# An antibody Fv against a cobra phospholipase A2

The target is basic phospholipase A2 1 from Naja melanoleuca.

Target sequence, whose residues are named without a prefix: NLYQFKNMIHCTVPNRPWWHFANYGCYCGRGGKGTPVDDLDRCCQIHDKCYDEAEKISGCWPYIKTYTYESCQGTLTCKDGGKCAASVCDCDRVAANCFARATYNDKNYNIDFNARCQ

Starting Fv, with heavy (H:) and light (L:) chains each numbered sequentially: VH: QVQLQQSGPRLVRPSQTLSLTCAISGDSITNRYVIWSWIRQSPSRGLEWLGRTAYRSSWRNDYAVSVKSRITVNPDTSRNQFTLQLNSVTPEDTALYYCARLERRSYLTGYAFYYWGQGTLVTVSS VL: QSALTQPASVSGSPGQSITISCTGTSSLIGDGIYLSWYQQHPDKAPKVLLYEASLRPSGVSSRFSGSKSGNTASLTISGLQAEDQADYHCSSITEDARTVFGGGTKLTVL

Predicted structure:
Amino acid sequence: NLYQFKNMIHCTVPNRPWWHFANYGCYCGRGGKGTPVDDLDRCCQIHDKCYDEAEKISGCWPYIKTYTYESCQGTLTCKDGGKCAASVCDCDRVAANCFARATYNDKNYNIDFNARCQ
Amino acid sequence: QVQLQQSGPRLVRPSQTLSLTCAISGDSITNRYVIWSWIRQSPSRGLEWLGRTAYRSSWRNDYAVSVKSRITVNPDTSRNQFTLQLNSVTPEDTALYYCARLERRSYLTGYAFYYWGQGTLVTVSS
Amino acid sequence: QSALTQPASVSGSPGQSITISCTGTSSLIGDGIYLSWYQQHPDKAPKVLLYEASLRPSGVSSRFSGSKSGNTASLTISGLQAEDQADYHCSSITEDARTVFGGGTKLTVL
């Protein structure tokens, strides 16, 4: 669920508050169209598409579905065997690791969607 | 600015089909980050969620258990609108009907209805 | 019947603080991430006051605050004003992603 994803981000990017990723570029937090403005925004685009695929599973709602994972004592590891929980957890795990590798460009926080996300 | 404009009849006879339309301006019905919903309100029941339609790679519909056998929500991409059909109505279906847009991304705005139509008071009587 | 229970009415005088409760199951109230509060004036559509139990959208007065304890969420209105006279609704989302509204609370400002 959303709190689990926030916790994953805290584990992989401990030096930034999670809300820095909640309004970034064309895909992180809001938006959902246009060309990603950088590699971090591409992480969010992939995450959005991953959630879209998970939602095709009957009864699967990624923001609500609670999964089981190991956190902060090593590599993020998803522990579920069920289709929905495993898929959502994997979406969140990949995104959190992607955020850790990407450069954060402060100029891409809170951009003008209408001008920049065509 | 997002606006939801409702239309449809205000009087429906028992056993007939209630049909309402919600036209969308300032947004696309295929917006993947929102959910298009029908909600009604009556003195005896308060606010009651009826159902929704949402677009991702395909359309997904979900309905309240209480009306599931009688309800259909239909998106229309060419007109940028969605409709409510409620079959076999009774006087208990008399209510103020709203269409509303639910935000899907909870980490910025939460799961909340920020945009509502103007409401349509529908009376079911003979 | 609504799975979220609110008092039918509450009242207060200008300048006072009042609290409106919303009680449900642990899945509906629990961590509060799907819990929202709405204000509704007569003949108007509901307006979001709080989301995630306690967060205010842009433009909502800090006089509105939210909390939860156990299976009860609370909306508190401080510095009560005449324009606060309205209906108040809590709402949550079930595990199968269906929206539930509380029965609503009529606030009277004396």

All structures are computed rather than measured, as is every judgment of whether a mutation strengthens, weakens or preserves binding.

## The surfaces around target W18 and D52

The first candidate combines H:R32N and H:Y107D. In the starting design, H:R32 of CDR-H1 forms a salt bridge with target D52, while H:Y107 of CDR-H3 lies against target L2, W18, A22 and G29. With both mutations applied, predicted binding is reduced. No reliable pose emerges, so the new contacts are unknown. Removing a charge pair and placing a carboxylate on a nonpolar surface could each be costly, but their effects cannot be separated here.

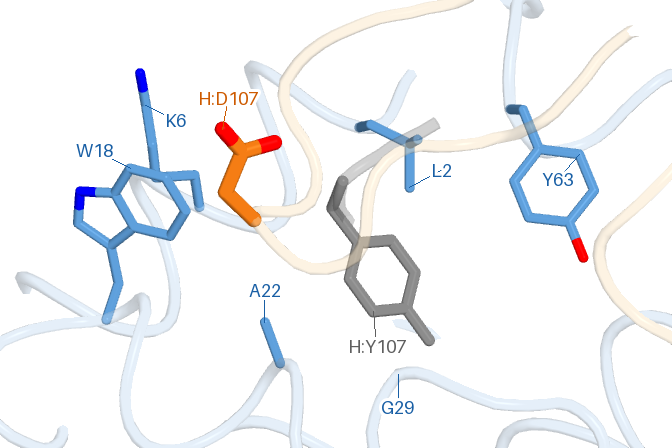
H:Y107D near target L2, K6, W18, A22, G29 and Y63, with the old side chain gray, the new one orange and target residues blue. Dashes in these pictures mark polar contacts in a single prediction; the text follows the consensus of the predictions, so the two can differ.

The next candidate changes the same tyrosine alone, replacing its ring through H:Y107R. This binder is predicted to match the starting design and is not adopted. The arginine rests on target W18 and W19 in a shifted pose, and the salt bridges around target D52 and E55 rearrange. Arginine often stacks well on tryptophan, which may compensate for the lost tyrosine contacts.

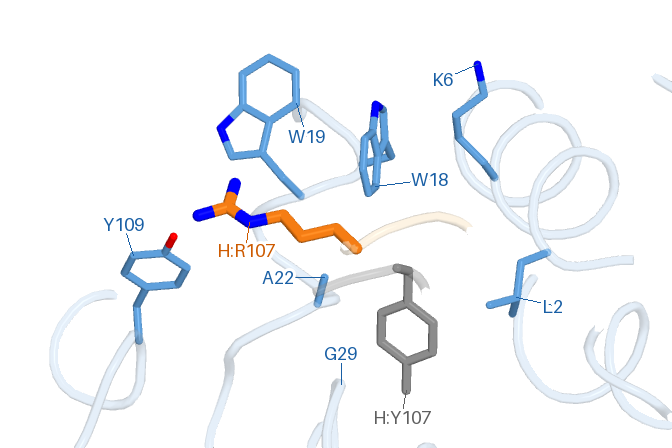
H:Y107R with target L2, K6, W18, W19, A22, G29 and Y109.

In CDR-L2, L:E52N replaces a glutamate that only grazes target Y3 and K6. Computed affinity is slightly lower than that of the starting design. The complex cannot be placed with confidence, so contacts do not explain the decline.

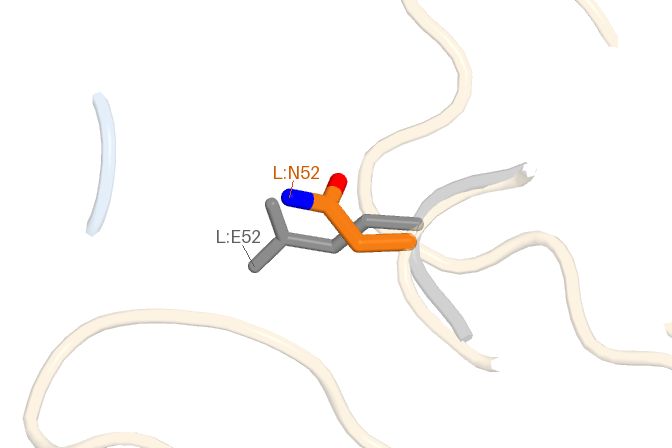
L:E52N, with the old binder superimposed on the new pose.

H:S57W enlarges a CDR-H2 serine that sits just within reach of target K56. The mutation spares predicted affinity, and the serine stays. The indole spreads over D52, E55 and K56 on a target helix, but the salt bridges from H:R56 to target D52 and from H:R105 to target D48 disappear. Added packing and lost charge pairing may cancel.

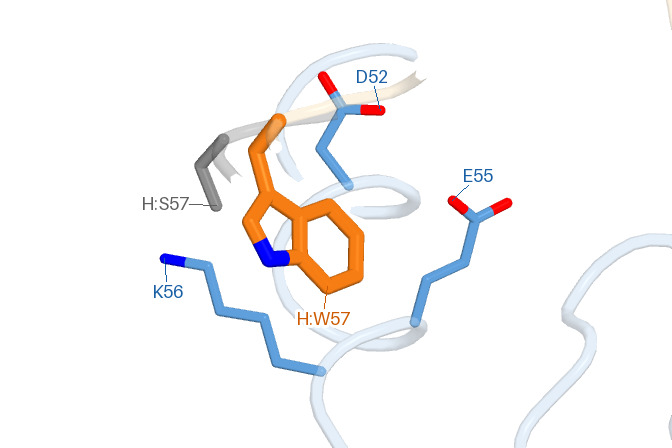
H:S57W with target D52, E55 and K56.

Another candidate pairs H:Y111V, which removes a CDR-H3 ring from target Y63, with L:E52F, at the glutamate near target Y3 and K6. With these applied, modelled binding is maintained, and neither is kept. The valine has no lasting partner, whereas the phenylalanine reaches target W18. One aromatic contact may substitute for another, and the charge of L:E52 appears dispensable in this combination.

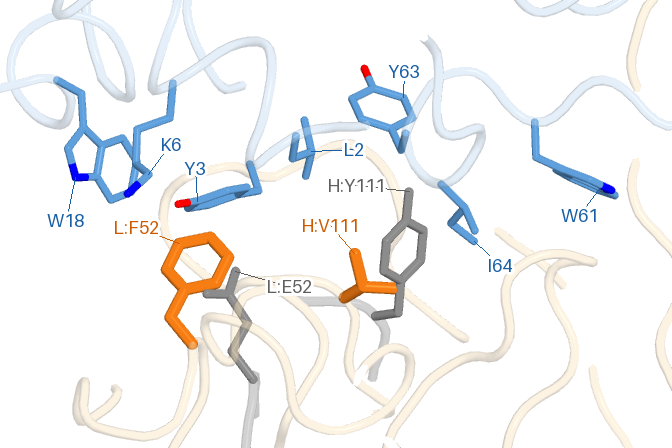
H:Y111V and L:E52F with target L2, Y3, K6, W18, W61, Y63 and I64.

## Target Y63, I64 and the amino terminus

L:T94Y changes a CDR-L3 threonine in marginal contact with target I64. The binder carrying it is predicted to outperform the starting design and becomes the best design so far. The tyrosine itself still only brushes I64. Elsewhere, L:I33 gains target N1, while several contacts lapse, including the salt bridge between H:R105 and target D48. These changes do not explain the gain, although an indirect effect on loop shape is possible.

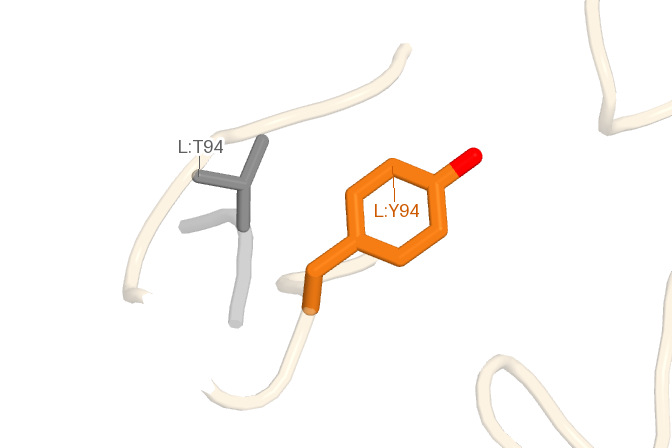
The site of L:T94Y in close-up.

On this new background, H:A54V and L:I33M alter a CDR-H2 alanine touching target W61 and a CDR-L1 isoleucine touching target N1 and Y3. Expected affinity is similar to that of the best design so far, and the pair is set aside. The methionine adds target L2, but the valine, despite being larger than alanine, scarcely meets W61. A small gain at one site may offset a small loss at the other.

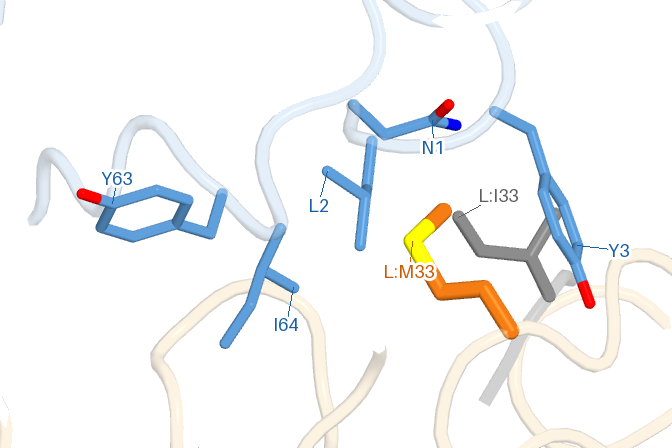
L:I33M with target N1, L2, Y3, Y63 and I64.

L:G30R puts a long, charged side chain on a CDR-L1 glycine that has no persistent target contact. The mutation probably compromises predicted affinity and is dropped. The arginine finds no partner either. Contacts change elsewhere, with H:Y107 leaving target A22 and L:Y34 losing its packing against target Y63, so any penalty seems indirect.

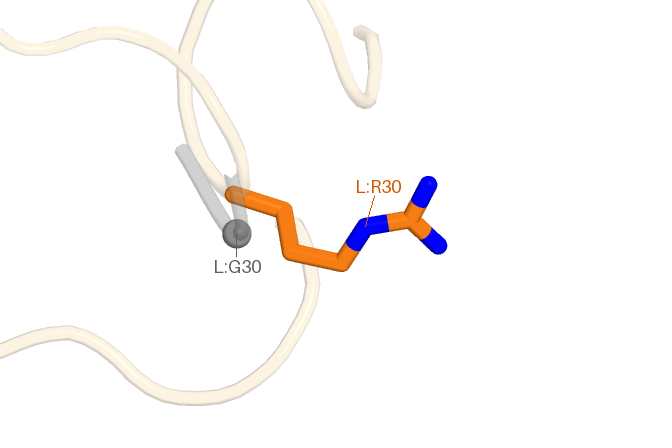
The site of L:G30R in close-up.

L:I93L moves the branch point of a CDR-L3 side chain that rests on target I64. With leucine in place, binding is predicted to hold steady, and isoleucine is retained. The leucine meets the same residue, suggesting that this nonpolar contact does not demand an exact shape.

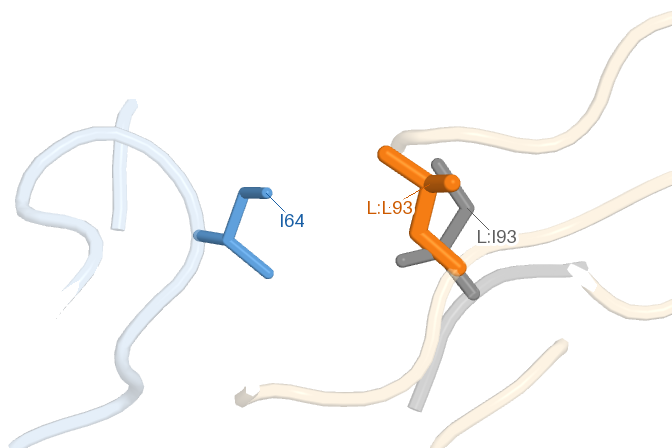
L:I93L with target I64.

In CDR-H3, H:R104F replaces an arginine lying against target Y63. This candidate matches the best design so far in computed binding and is not carried forward. The phenyl ring touches target W61, Y63 and I64, but the pose shifts and L:Y34 no longer packs against Y63. The ring may be redistributing contact with this loop more than adding to it.

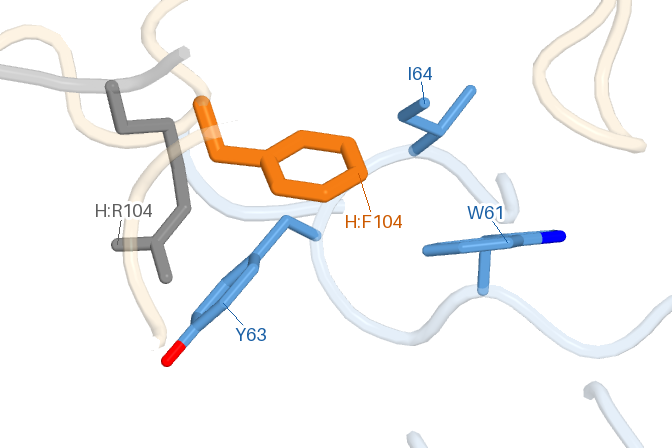
H:R104F with target W61, Y63 and I64.

H:T109S trims a methyl group from a CDR-H3 threonine that skims target L2, K6 and W18. Predicted affinity is similar, and the threonine stays. Serine makes no sustained target contact, while H:R105 recovers its salt bridge with target D48. The methyl group seems to contribute little in this design.

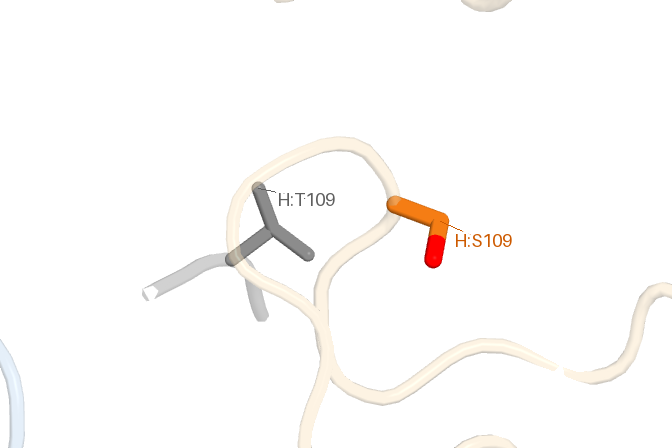
H:T109S, with the old binder superimposed on the new pose.

## The target W61 loop and the neighboring helix

L:D96N and L:A97F change adjacent CDR-L3 residues: the aspartate lightly touches target W61, and the alanine sits against it. Together the mutations boost predicted affinity, and both join L:T94Y in the best design so far. L:N96 now packs against W61, and L:F97 spans target W61 and I64. Farther away, H:Y107 gains a hydrogen bond between its backbone and that of target A22. A larger nonpolar surface and the removal of a charge beside the indole are both plausible benefits, but neither mutation can be credited alone.

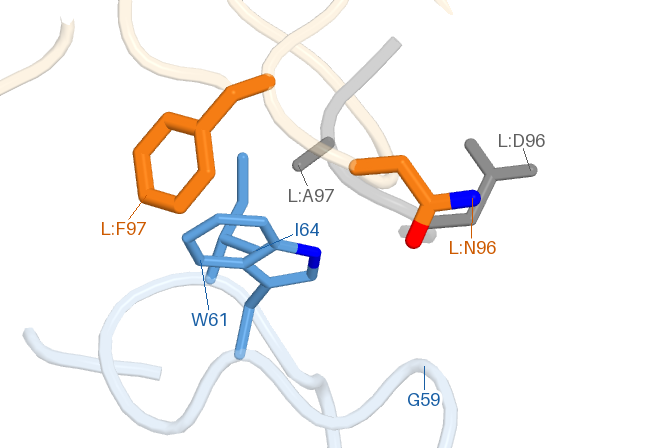
L:D96N and L:A97F with target G59, W61 and I64.

H:S57V returns to the serine at the edge of target K56. With valine there, modelled binding is maintained, and the mutation is not kept. Valine makes firmer contact with K56, while H:Y107 loses target F5 and its backbone bond to target A22. As with tryptophan, extra packing at this position seems to bring no net benefit.

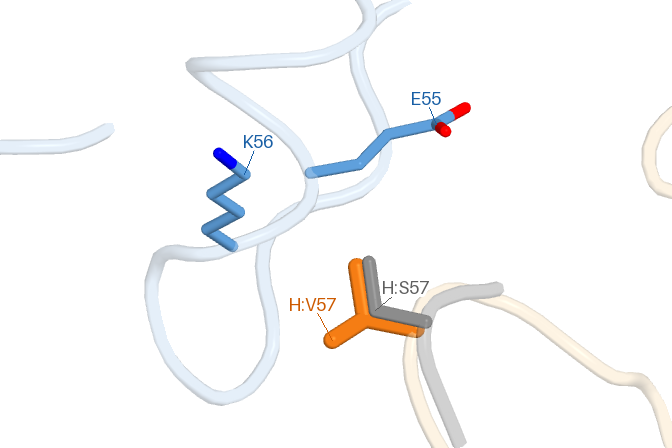
H:S57V with target E55 and K56.

L:G30R is now applied to the design containing L:N96 and L:F97, where the glycine still has no regular partner on the target. The resulting binder is predicted to equal the best design so far, and glycine is retained. Arginine again makes no lasting contact. Its earlier, uncertain penalty may depend on the background, but neither setting shows an advantage.

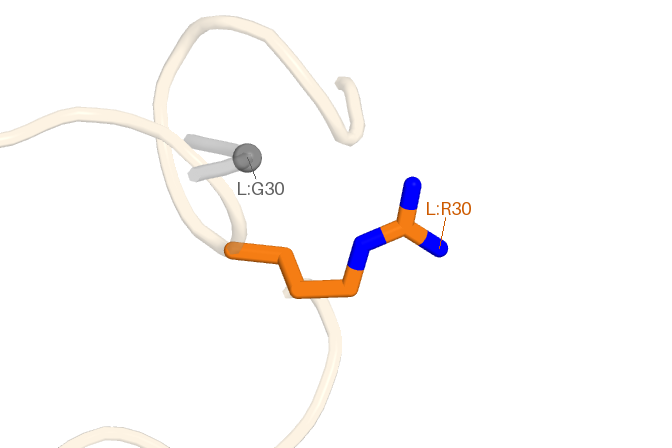
A close view of L:G30R.

H:R32M exchanges the arginine paired with target D52 for a long but uncharged side chain. Computed affinity is far lower than that of the best design so far. Methionine fails to engage the target, the pose shifts, and contacts are lost between H:Y33 and target G31 and between H:R52 and target W61. The salt bridge probably helps to position the heavy chain. This reading also fits the decline of the earlier pair containing H:R32N.

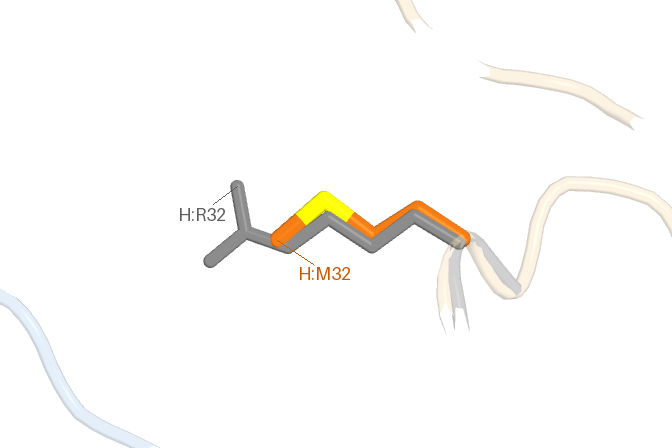
H:R32M, with the old binder superimposed on the new pose.

The next candidate combines H:S57V, at the serine bordering target K56, with H:L102M, at a CDR-H3 leucine with no stable target contact. The pair compromises predicted affinity and is discarded. Valine only grazes K56, and methionine finds no target partner. Salt bridges from H:R56 to target E55 and from H:E103 to target R30 are lost. Because H:S57V alone is neutral on this background, the cost likely comes from H:L102M or the combination, perhaps through altered support of CDR-H3.

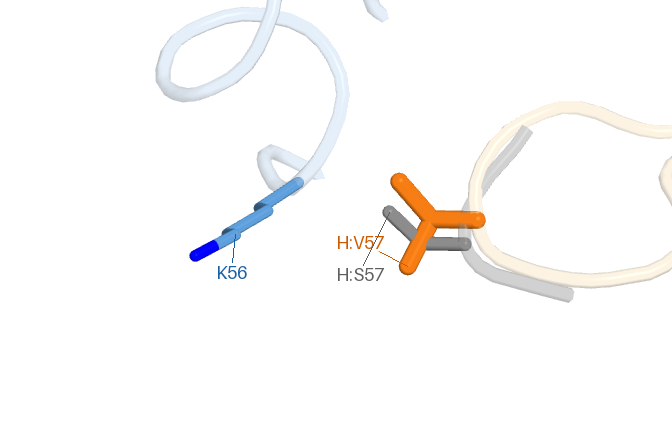
H:S57V with target K56.

L:N96K places a positive charge where the recently introduced asparagine lies against target W61. With this mutation applied, predicted binding is enhanced, and the candidate becomes the best design so far. Lysine keeps the W61 contact and forms no salt bridge with the target. H:A54 also meets W61, H:L108 reaches target K6, and L:I33 gains a backbone hydrogen bond to target Y3. Lysine's methylene chain and terminal charge may suit the indole better than the shorter aspartate or asparagine, although the adjustments elsewhere could also contribute.

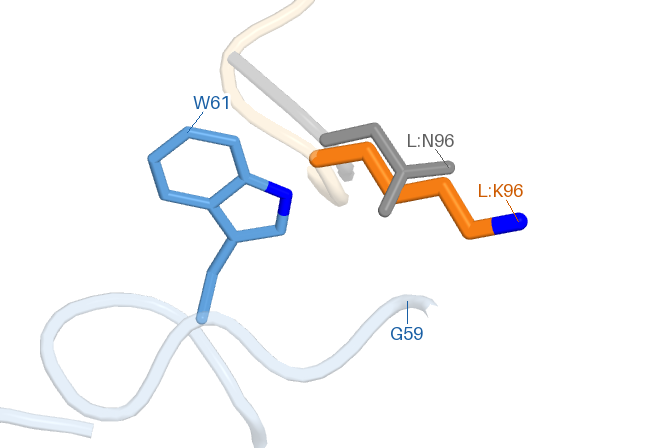
L:N96K with target G59 and W61.

## The loops bearing target R30 and I64

H:R105E reverses the charge of a CDR-H3 arginine that now sits near another positive residue, target R30. The binder carrying it is expected to match the best design so far, so arginine stays. The glutamate residue engages R30 through a backbone hydrogen bond, with no salt bridge. Meanwhile, H:L108 loses its packing against target K6, as does L:Y34 against target Y3. Either the repulsion is mild or these losses offset its relief.

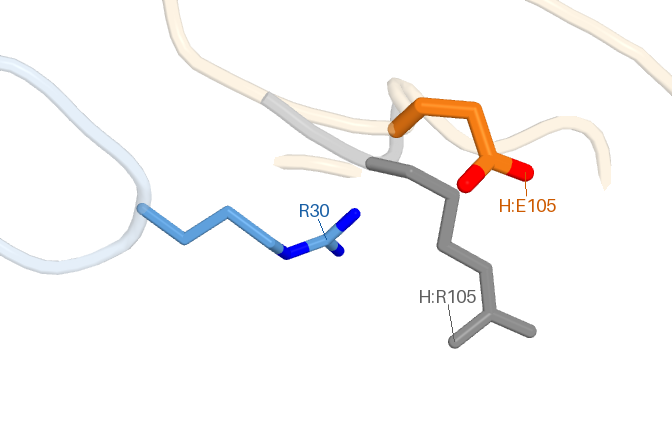
H:R105E with target R30.

L:I93M introduces a flexible side chain in place of an isoleucine that by now only skims target I64. Predicted affinity is similar, and the mutation is not adopted. Methionine touches I64 just as lightly. Together with the leucine result, this suggests that the position accepts several nonpolar side chains of similar size.

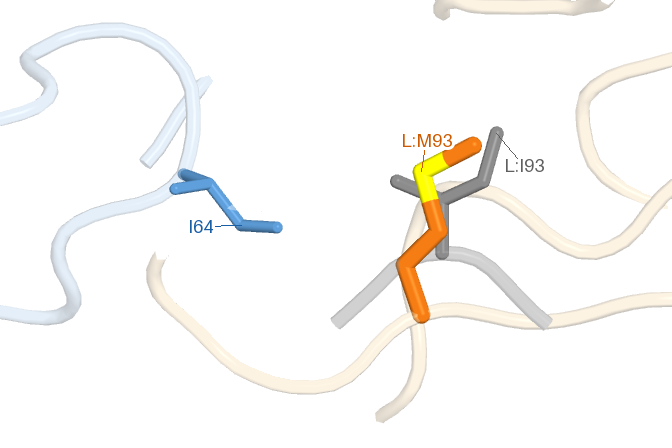
L:I93M with target I64.

## The interface as a whole

The best design overall carries L:T94Y, L:D96K (reached by way of asparagine) and L:A97F. It is predicted to bind far better than the starting design, and its interface is modelled with moderate confidence.

Final sequence: VH: QVQLQQSGPRLVRPSQTLSLTCAISGDSITNRYVIWSWIRQSPSRGLEWLGRTAYRSSWRNDYAVSVKSRITVNPDTSRNQFTLQLNSVTPEDTALYYCARLERRSYLTGYAFYYWGQGTLVTVSS VL: QSALTQPASVSGSPGQSITISCTGTSSLIGDGIYLSWYQQHPDKAPKVLLYEASLRPSGVSSRFSGSKSGNTASLTISGLQAEDQADYHCSSIYEKFRTVFGGGTKLTVL

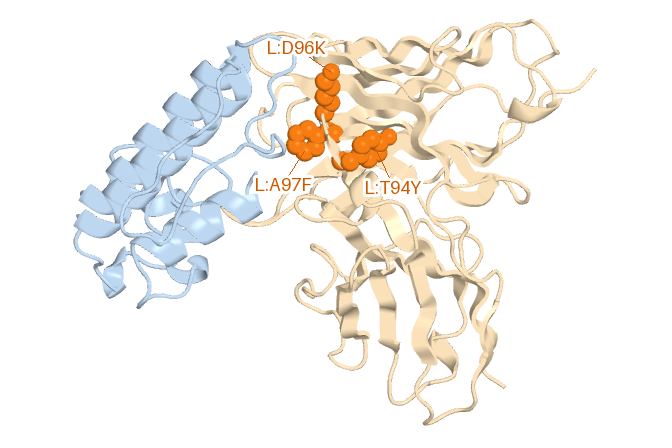
The whole final complex, with the target pale blue, the binder pale orange and the side chains that differ from the start as orange spheres.

The predictions favor a binder that surrounds target W61, Y63 and I64 with aromatic rings and long side chains. Every retained mutation lies in CDR-L3, beside this loop. L:F97 covers W61 and I64, L:K96 lies against W61, and L:Y94 is favored despite little direct contact. H:R52, H:A54, H:R56 and H:R60 also meet W61, while H:R104, H:Y111 and L:Y34 engage Y63.

On the neighboring helix, the models favor positive partners for the target's acidic residues. The clearest case is H:R32 opposite D52, accompanied by H:R56 opposite E55. Conversely, the glutamates H:E103, L:E52 and L:E95 pair with target R30, K6 and K65, respectively, though none is shown to be essential.

The largely nonpolar surface around target F5, I9, W18, F21 and A22 receives the tip of CDR-H3. In the final model, H:L108 covers this patch, and H:Y107 packs beside it and hydrogen bonds to target H47. Large side chains able to pack appear suitable here, with arginine tolerated in place of H:Y107 in the starting design.

The predictions argue most strongly against removing the charge of H:R32. They mildly disfavor L:E52N, and they cast doubt on H:Y107D and H:L102M, each seen only in a pair. They offer no reward for enlarging H:S57, reshaping L:I93 or putting arginine at L:G30. Added contact in one place often comes with losses in another, so the favored approach is to refine CDR-L3 around target W61 and I64 while preserving the heavy chain's salt bridges to the helix.